Substitutions in a nanobody against a metal-sulfur cluster assembly factor

A tyrosine in a strand is the lone aromatic residue of this site on a metal-sulfur cluster assembly factor from Bacteroidota, with helices and loops supplying the surface around it. All structures and binding outcomes here are predictions, with no experiment behind them.

Target: METKAPDTLERVLETLKYIIDPEIGINIVDLGLVYKVTAEEERIYIELTLTTKGCPMSGTITTATQQILKRMFPTHGIEVELVWWPMWSPELITDEGRRQLDKM

Starting nanobody: QVQLQESGGGLVQAGGSLRLSCAASGTTSNFLLGGWYRQAPGKEREFVATITYFGSTNYADSVKGRFTISRDNAKNTVYLQMNSLKPEDTAVYYCAVGNSLMRLPNAEYDYWGQGTQVTVSS

The predicted pose of the binder on its target:
Amino acid sequence: METKAPDTLERVLETLKYIIDPEIGINIVDLGLVYKVTAEEERIYIELTLTTKGCPMSGTITTATQQILKRMFPTHGIEVELVWWPMWSPELITDEGRRQLDKM
Amino acid sequence: QVQLQESGGGLVQAGGSLRLSCAASGTTSNFLLGGWYRQAPGKEREFVATITYFGSTNYADSVKGRFTISRDNAKNTVYLQMNSLKPEDTAVYYCAVGNSLMRLPNAEYDYWGQGTQVTVSS
Repeated sequence: METKAPDTLERVLETLKYIIDPEIGINIVDLGLVYKVTAEEERIYIELTLTTKGCPMSGTITTATQQILKRMFPTHGIEVELVWWPMWSPELITDEGRRQLDKM
Repeated sequence: QVQLQESGGGLVQAGGSLRLSCAASGTTSNFLLGGWYRQAPGKEREFVATITYFGSTNYADSVKGRFTISRDNAKNTVYLQMNSLKPEDTAVYYCAVGNSLMRLPNAEYDYWGQGTQVTVSS
């Protein structure tokens, strides 16, 4: 039986973990900032939020996210969108994100 | 196209247990959100439980402590363990999966299963 390749969602989320929220120092996946991932055969669509709406780094995070996804998924069309509804809350932080925050 | 296949429903005596399964096919990708809903005759479909890709869960008050939602990401499958079943749990149970981490009441699901009947006799 051949070894199964990691699923597309897993690969996308692992890639997104390279993007660090500069205010908090935790990756955007574990902070619960990734609201939507549509992973299709030739397309990846991401909805992100940020912990505060007025963050001046919003364009930088969006661009960095698009750039890393284009590098890691060169055969996919990549679209990354910032969304502000529903408002982010700390309840969205993953167990791993909480563990990292506890070390701080 | 993504298809969801529910299984594990049936007839059980009050106080008994059932385990529902929902396997997703037609995709190589998992989903950020999985959930179970139910609909009894003459009633609106109601929320039962949700689970995120990361394992966070949420339950309707009526099932807390009796039902457990879980998932196996390697099998792209969501489960609902139903213990201490009551006649009022009788319904068609639907699984749903989606690409969004929205929790109730605003959860968005992209695909729904066909439903499996659960009947609890007193």

Numbering runs sequentially along each chain, without an antibody scheme. Substitutions are always the binder's, in CDR1 (28–32), CDR2 (53–54) or CDR3 (99–103). Each step modifies the incumbent, the best design so far, and is compared with it.

Q: How would binding shift with F54Q/S100Y?

A: It is predicted to weaken. Binder F54 had rested against target L13, V29 and T94, while S100 hydrogen-bonded to the target's Y35 backbone. The variant cannot be placed reliably. Either a polar amide on that largely nonpolar patch or a bulky ring replacing serine could be responsible.

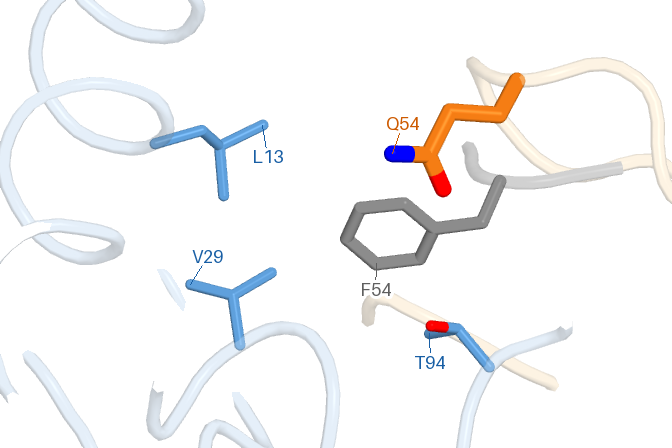
F54Q near target L13, V29 and T94, with the old side chain gray, the new one orange and target residues blue. These views use one predicted model apiece and draw its polar contacts as dashes; the text goes by what most predictions agree on, which may be fewer bonds.

Q: Would you expect F31V/R103G to help the binder engage the target?

A: No, predicted engagement is about the same, and the incumbent stays. Binder F31 only grazed target L9, but R103 made a salt bridge with target E91 and touched L92. Neither replacement keeps a stable contact. The pose shifts, and new contacts with target K17, K36 and T38 may compensate.

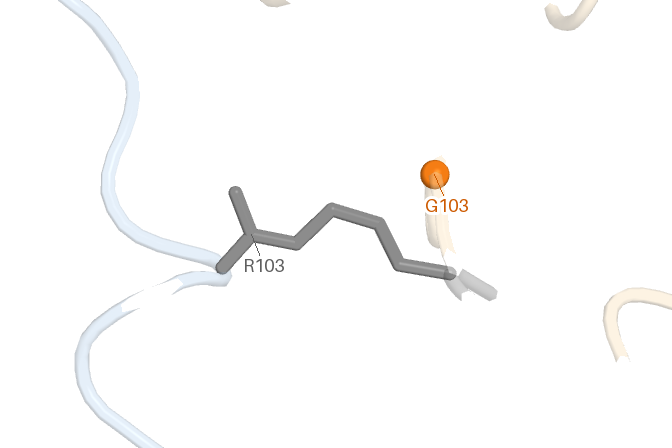
R103G, with the old binder overlaid on the new pose and no target residue close enough to draw.

Q: Is N99E an improvement or a regression?

A: A large predicted improvement, and it becomes the incumbent. Glutamate keeps the backbone pairing with target V37 and adds a hydrogen bond to T38. Elsewhere, binder T28 pairs with the target's T8 backbone and M102 reaches Y35. Better anchoring along the strand plausibly helps seat both loops.

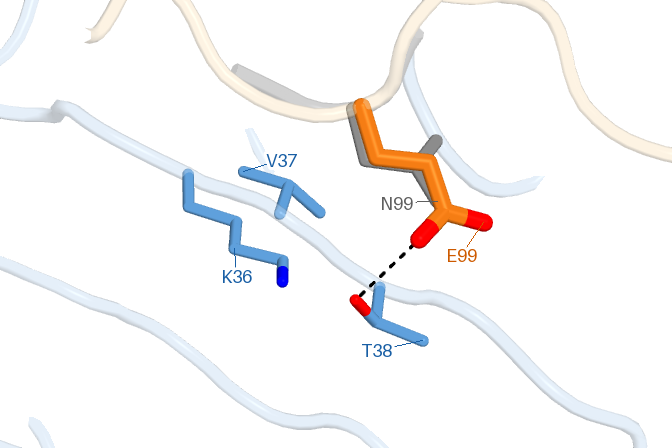
N99E beside target K36, V37 and T38.

Q: What would L32P/M102L do to binding?

A: The prediction is weaker binding. Binder L32 had covered target L9, K36 and V37, whereas proline reaches only L9. L102 keeps methionine's contacts with target Y35 and P86 and adds L92. Reduced CDR1 coverage, including loss of the pairing with target T8, may outweigh that gain.

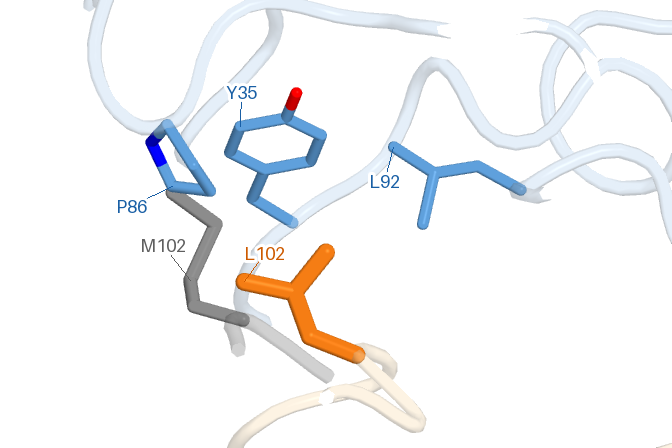
M102L near target Y35, P86 and L92, with the old binder overlaid on the new pose.

Q: Should L101Y/M102L help engagement?

A: No, it is expected to hinder it greatly. Binder L101 had paired with the target's Y35 backbone, and M102 lay against Y35 and P86. No dependable pose emerges, so the contacts cannot explain the drop.

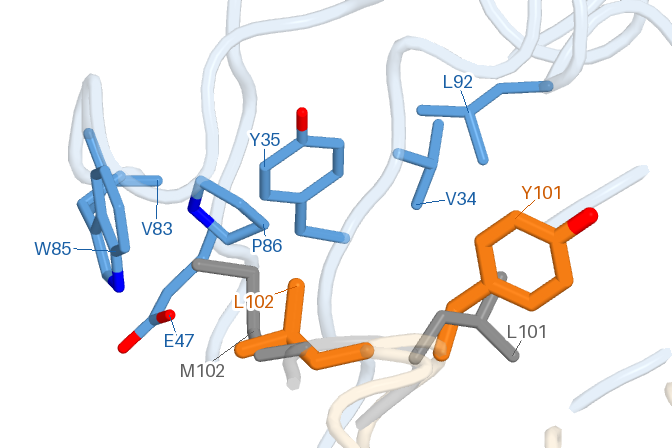
L101Y/M102L amid target V34, Y35, P86 and L92.

Q: Is S29R/E99S a gain or a loss against the incumbent?

A: A large predicted loss. Binder S29 had hydrogen-bonded to the target's L9 backbone, and E99 held V37 and T38. The model finds no convincing placement. Arginine may crowd the first site, or serine may offer too little at the second.

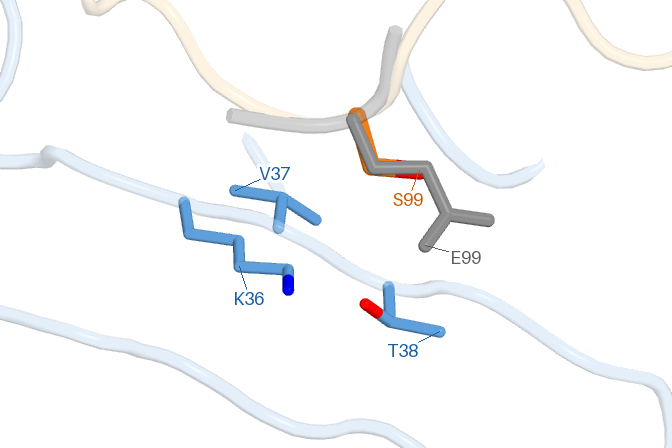
E99S beside target K36, V37 and T38.

Q: How would binding respond to E99T/M102L?

A: It is predicted to strengthen, and both substitutions carry forward. Threonine retains the hydrogen bonds to target V37 and T38 and now also nestles against K36 and V37, as suits a branched side chain bearing a hydroxyl. L102 keeps target P86 but loses Y35, while binder L32 gains L13. Neither substitution can claim the credit alone.

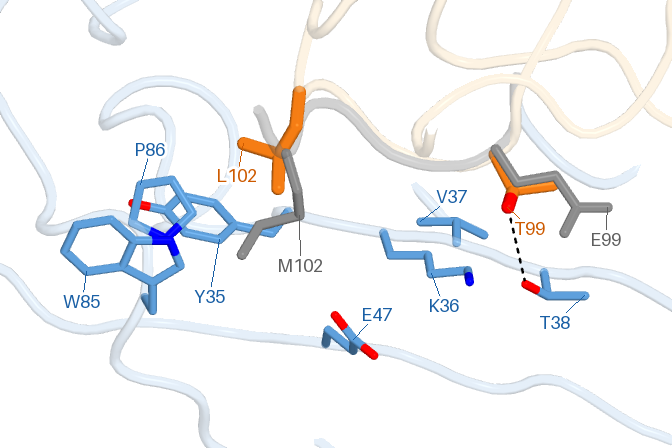
E99T/M102L near target Y35, K36, V37, T38 and P86.

Q: Would you expect F31W/T99L to aid engagement?

A: No, predicted engagement falls sharply, with no trustworthy pose. Binder F31 merely brushed target L9, while T99 gripped K36, V37 and T38. Leucine has no hydrogen-bonding side chain to offer, though tryptophan's bulk could also be at fault.

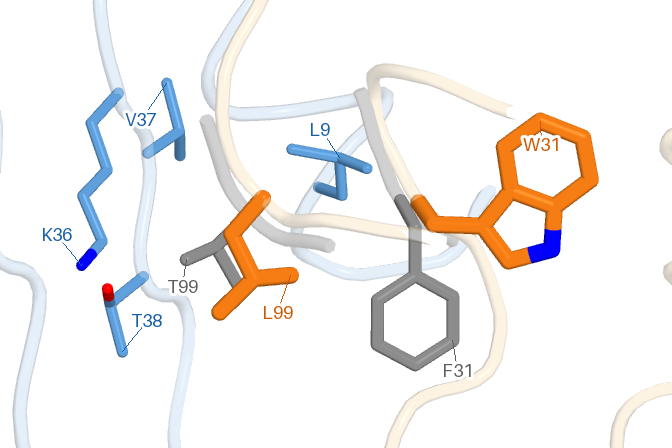
F31W/T99L near target L9, K36, V37 and T38.

Q: Does F31Y/L32F rate as an improvement or a regression?

A: A predicted regression. Binder position 31 stays marginal. L32 had spanned target L9, L13, K36 and V37, but phenylalanine meets only L13, suggesting a poor fit for the ring. Binder N30 and Y53 gain hydrogen bonds to target D7, but the pairing with T8 goes.

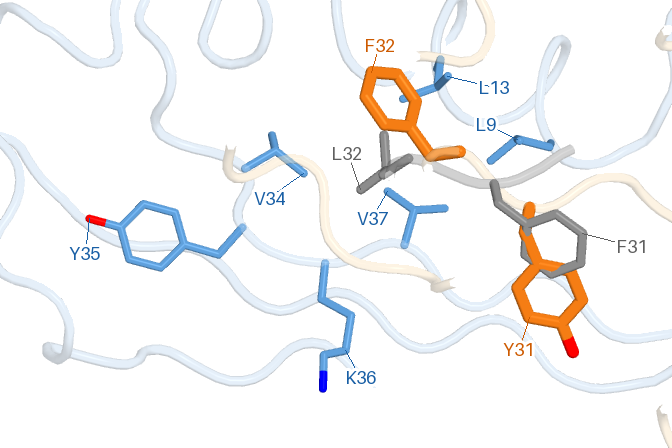
F31Y/L32F near target L9, L13, K36 and V37.

Q: How would binding shift with T28Y/F54Q?

A: It is predicted to weaken greatly, and the pose becomes uncertain. Binder T28 had paired with the target's T8 backbone, and F54 covered L13, V29 and T94. Losing that ring is again a suspect, though its effect is not isolated.

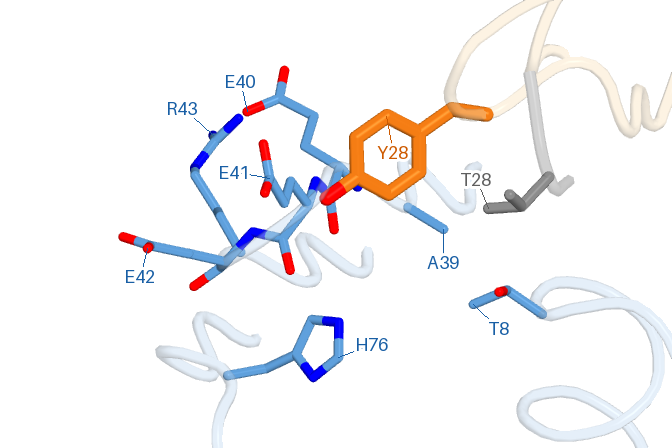
T28Y near target T8, A39 and E40, with the variant overlaid on the earlier pose.

Q: Should F54G/T99V help the binder engage?

A: No, the model puts it far behind and finds no reliable pose. Glycine removes the ring that lay against target L13, V29 and T94. Valine copies threonine's shape beside target T38 but lacks its hydroxyl. Either loss could matter.

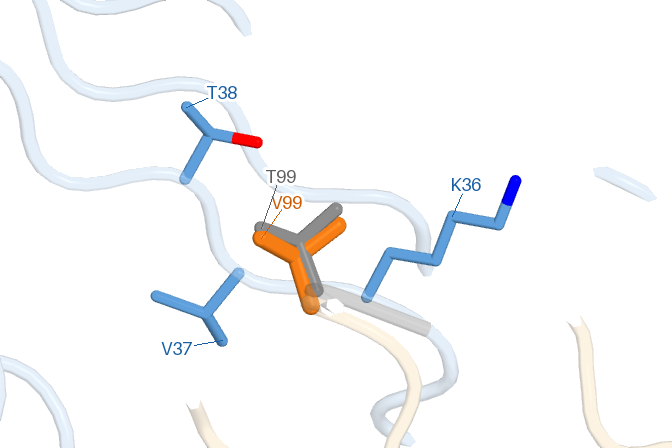
T99V beside target K36, V37 and T38.

Q: Is S29F/Y53V an advance or a setback?

A: A large predicted setback, without a credible placement. Binder S29 had bonded to the target's L9 backbone, and Y53 leaned on L9 and L13. The pair plausibly crowds one spot while underfilling the other.

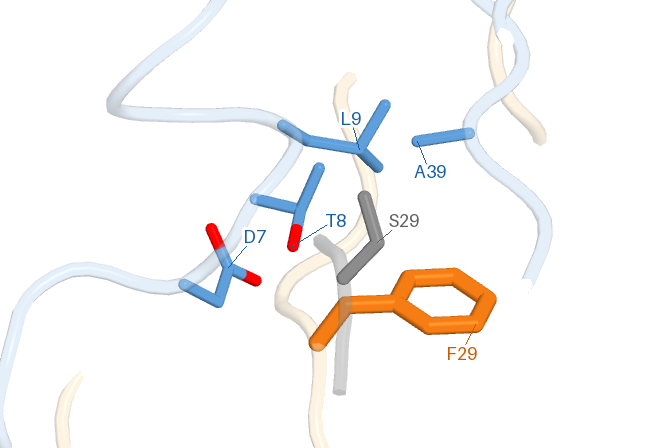
S29F near target D7, T8, L9 and A39.

Q: What happens to binding with T28K/F31W?

A: It is expected to weaken greatly. Binder K28 loses threonine's backbone pairing with target T8, and W31 still only skims L9. Binder N30 gains a backbone hydrogen bond to target D7. These modest changes do not fully explain so large a drop.

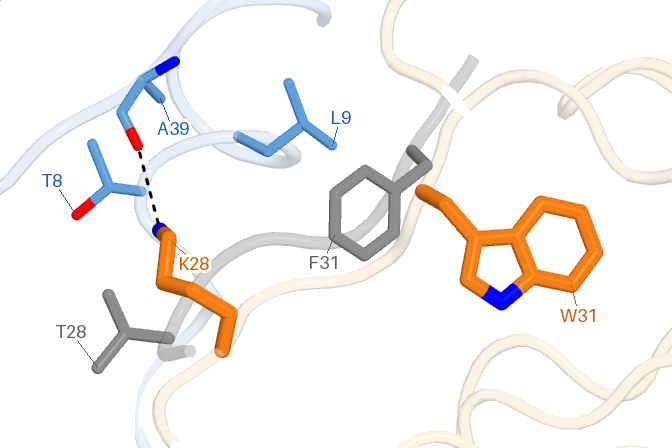
T28K/F31W near target T8, L9 and A39.

Q: Would you expect L32P/L101Y to help engagement?

A: Yes, it is predicted to help, and it becomes the incumbent. Binder P32 keeps target L9 and V37 but gives up L13 and K36. Y101 preserves the backbone pairing with target Y35 and adds contact with L13 and V34. CDR1 loses its hydrogen bonds to target T8 and L9, while binder Y53 bonds to E10 and F54 reaches E14.

Both substitutions fared poorly earlier, when apart and alongside E99. Proline may leave room for tyrosine to reach target L13, although T99 could also contribute.

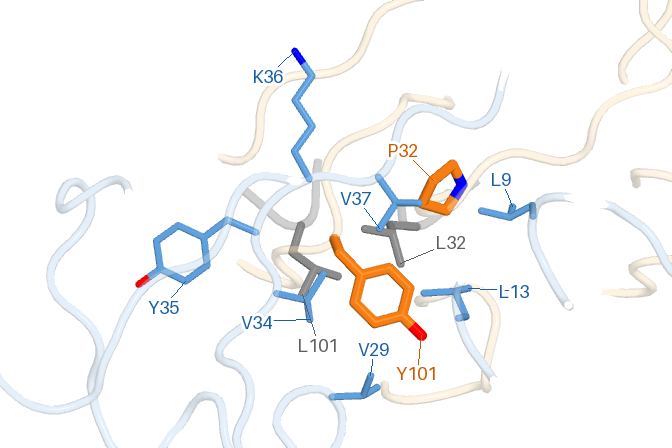
L32P/L101Y near target L9, L13, V34, Y35 and V37.

Q: Is F54R an improvement or a regression?

A: A large predicted regression. Binder F54 had lain across target L13, E14 and K17. Arginine keeps L13 and forms a salt bridge with E14, but brings positive charge close to K17, and binder Y53 loses its bond to E10. This patch seems to prefer an uncharged ring.

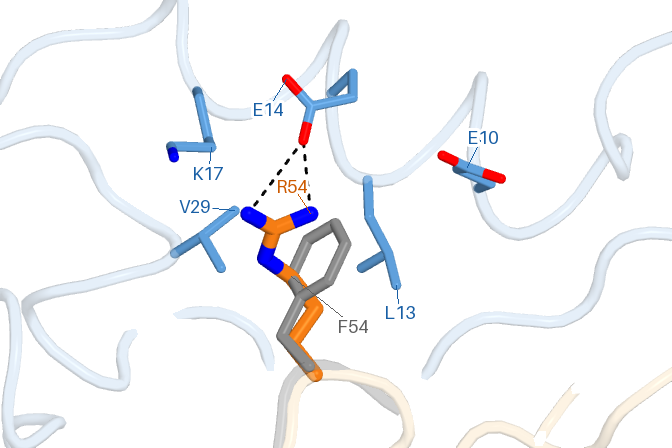
F54R among target E10, L13, E14 and K17.

Q: How would binding change with F31R/F54N?

A: It is predicted to weaken greatly. Binder F31 had grazed target L9, and F54 covered L13, E14 and K17. Neither replacement holds a lasting contact. The pose shifts, adding CDR3 contacts but pulling binder P32 off target L9 and V37 and Y53 off its E10 bond. This fits an anchoring role for F54.

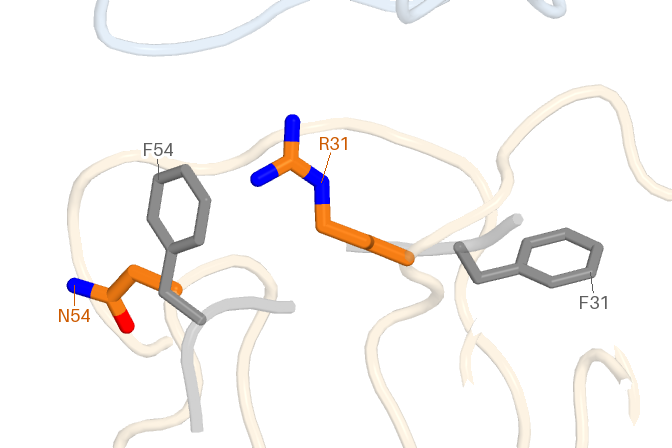
F31R/F54N, with the old binder overlaid on the new pose and no target residue close enough to draw.

The best design overall carries L32P/N99T/L101Y/M102L. It is predicted to bind far better than the start, with a confidently modelled interface.

Final nanobody: QVQLQESGGGLVQAGGSLRLSCAASGTTSNFPLGGWYRQAPGKEREFVATITYFGSTNYADSVKGRFTISRDNAKNTVYLQMNSLKPEDTAVYYCAVGTSYLRLPNAEYDYWGQGTQVTVSS

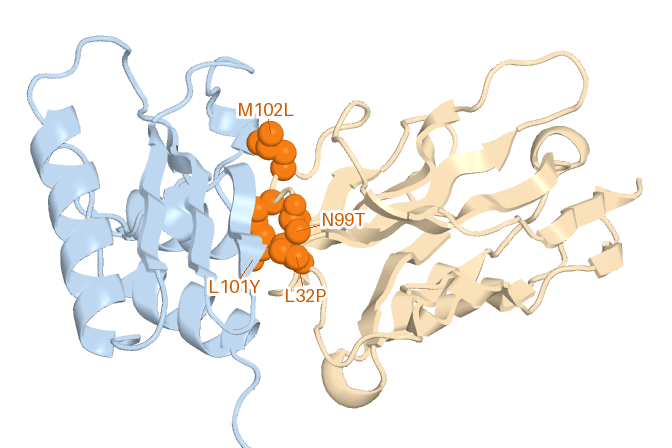
The final complex, with the target pale blue, the binder pale orange and side chains differing from the start as orange spheres.

The predictions favor a CDR3 whose backbone pairs with target Y35 and V37 through binder positions 101 and 99. Position 99 does best with a polar side chain such as threonine or glutamate. Around target L9, L13 and V34, they favor compact P32 together with Y101, flanked by aromatic Y53 and F54. Binder L102 supplies nonpolar cover for target Y35, P86 and L92. R103 bonds to the nearby target backbone, though an earlier variant lacking it holds level.

The predictions disfavor replacing F54, most clearly with a positive charge beside target K17. Larger residues at binder 28, 29 or 32 and purely nonpolar ones at 99 also look unpromising, though that evidence comes only from paired substitutions.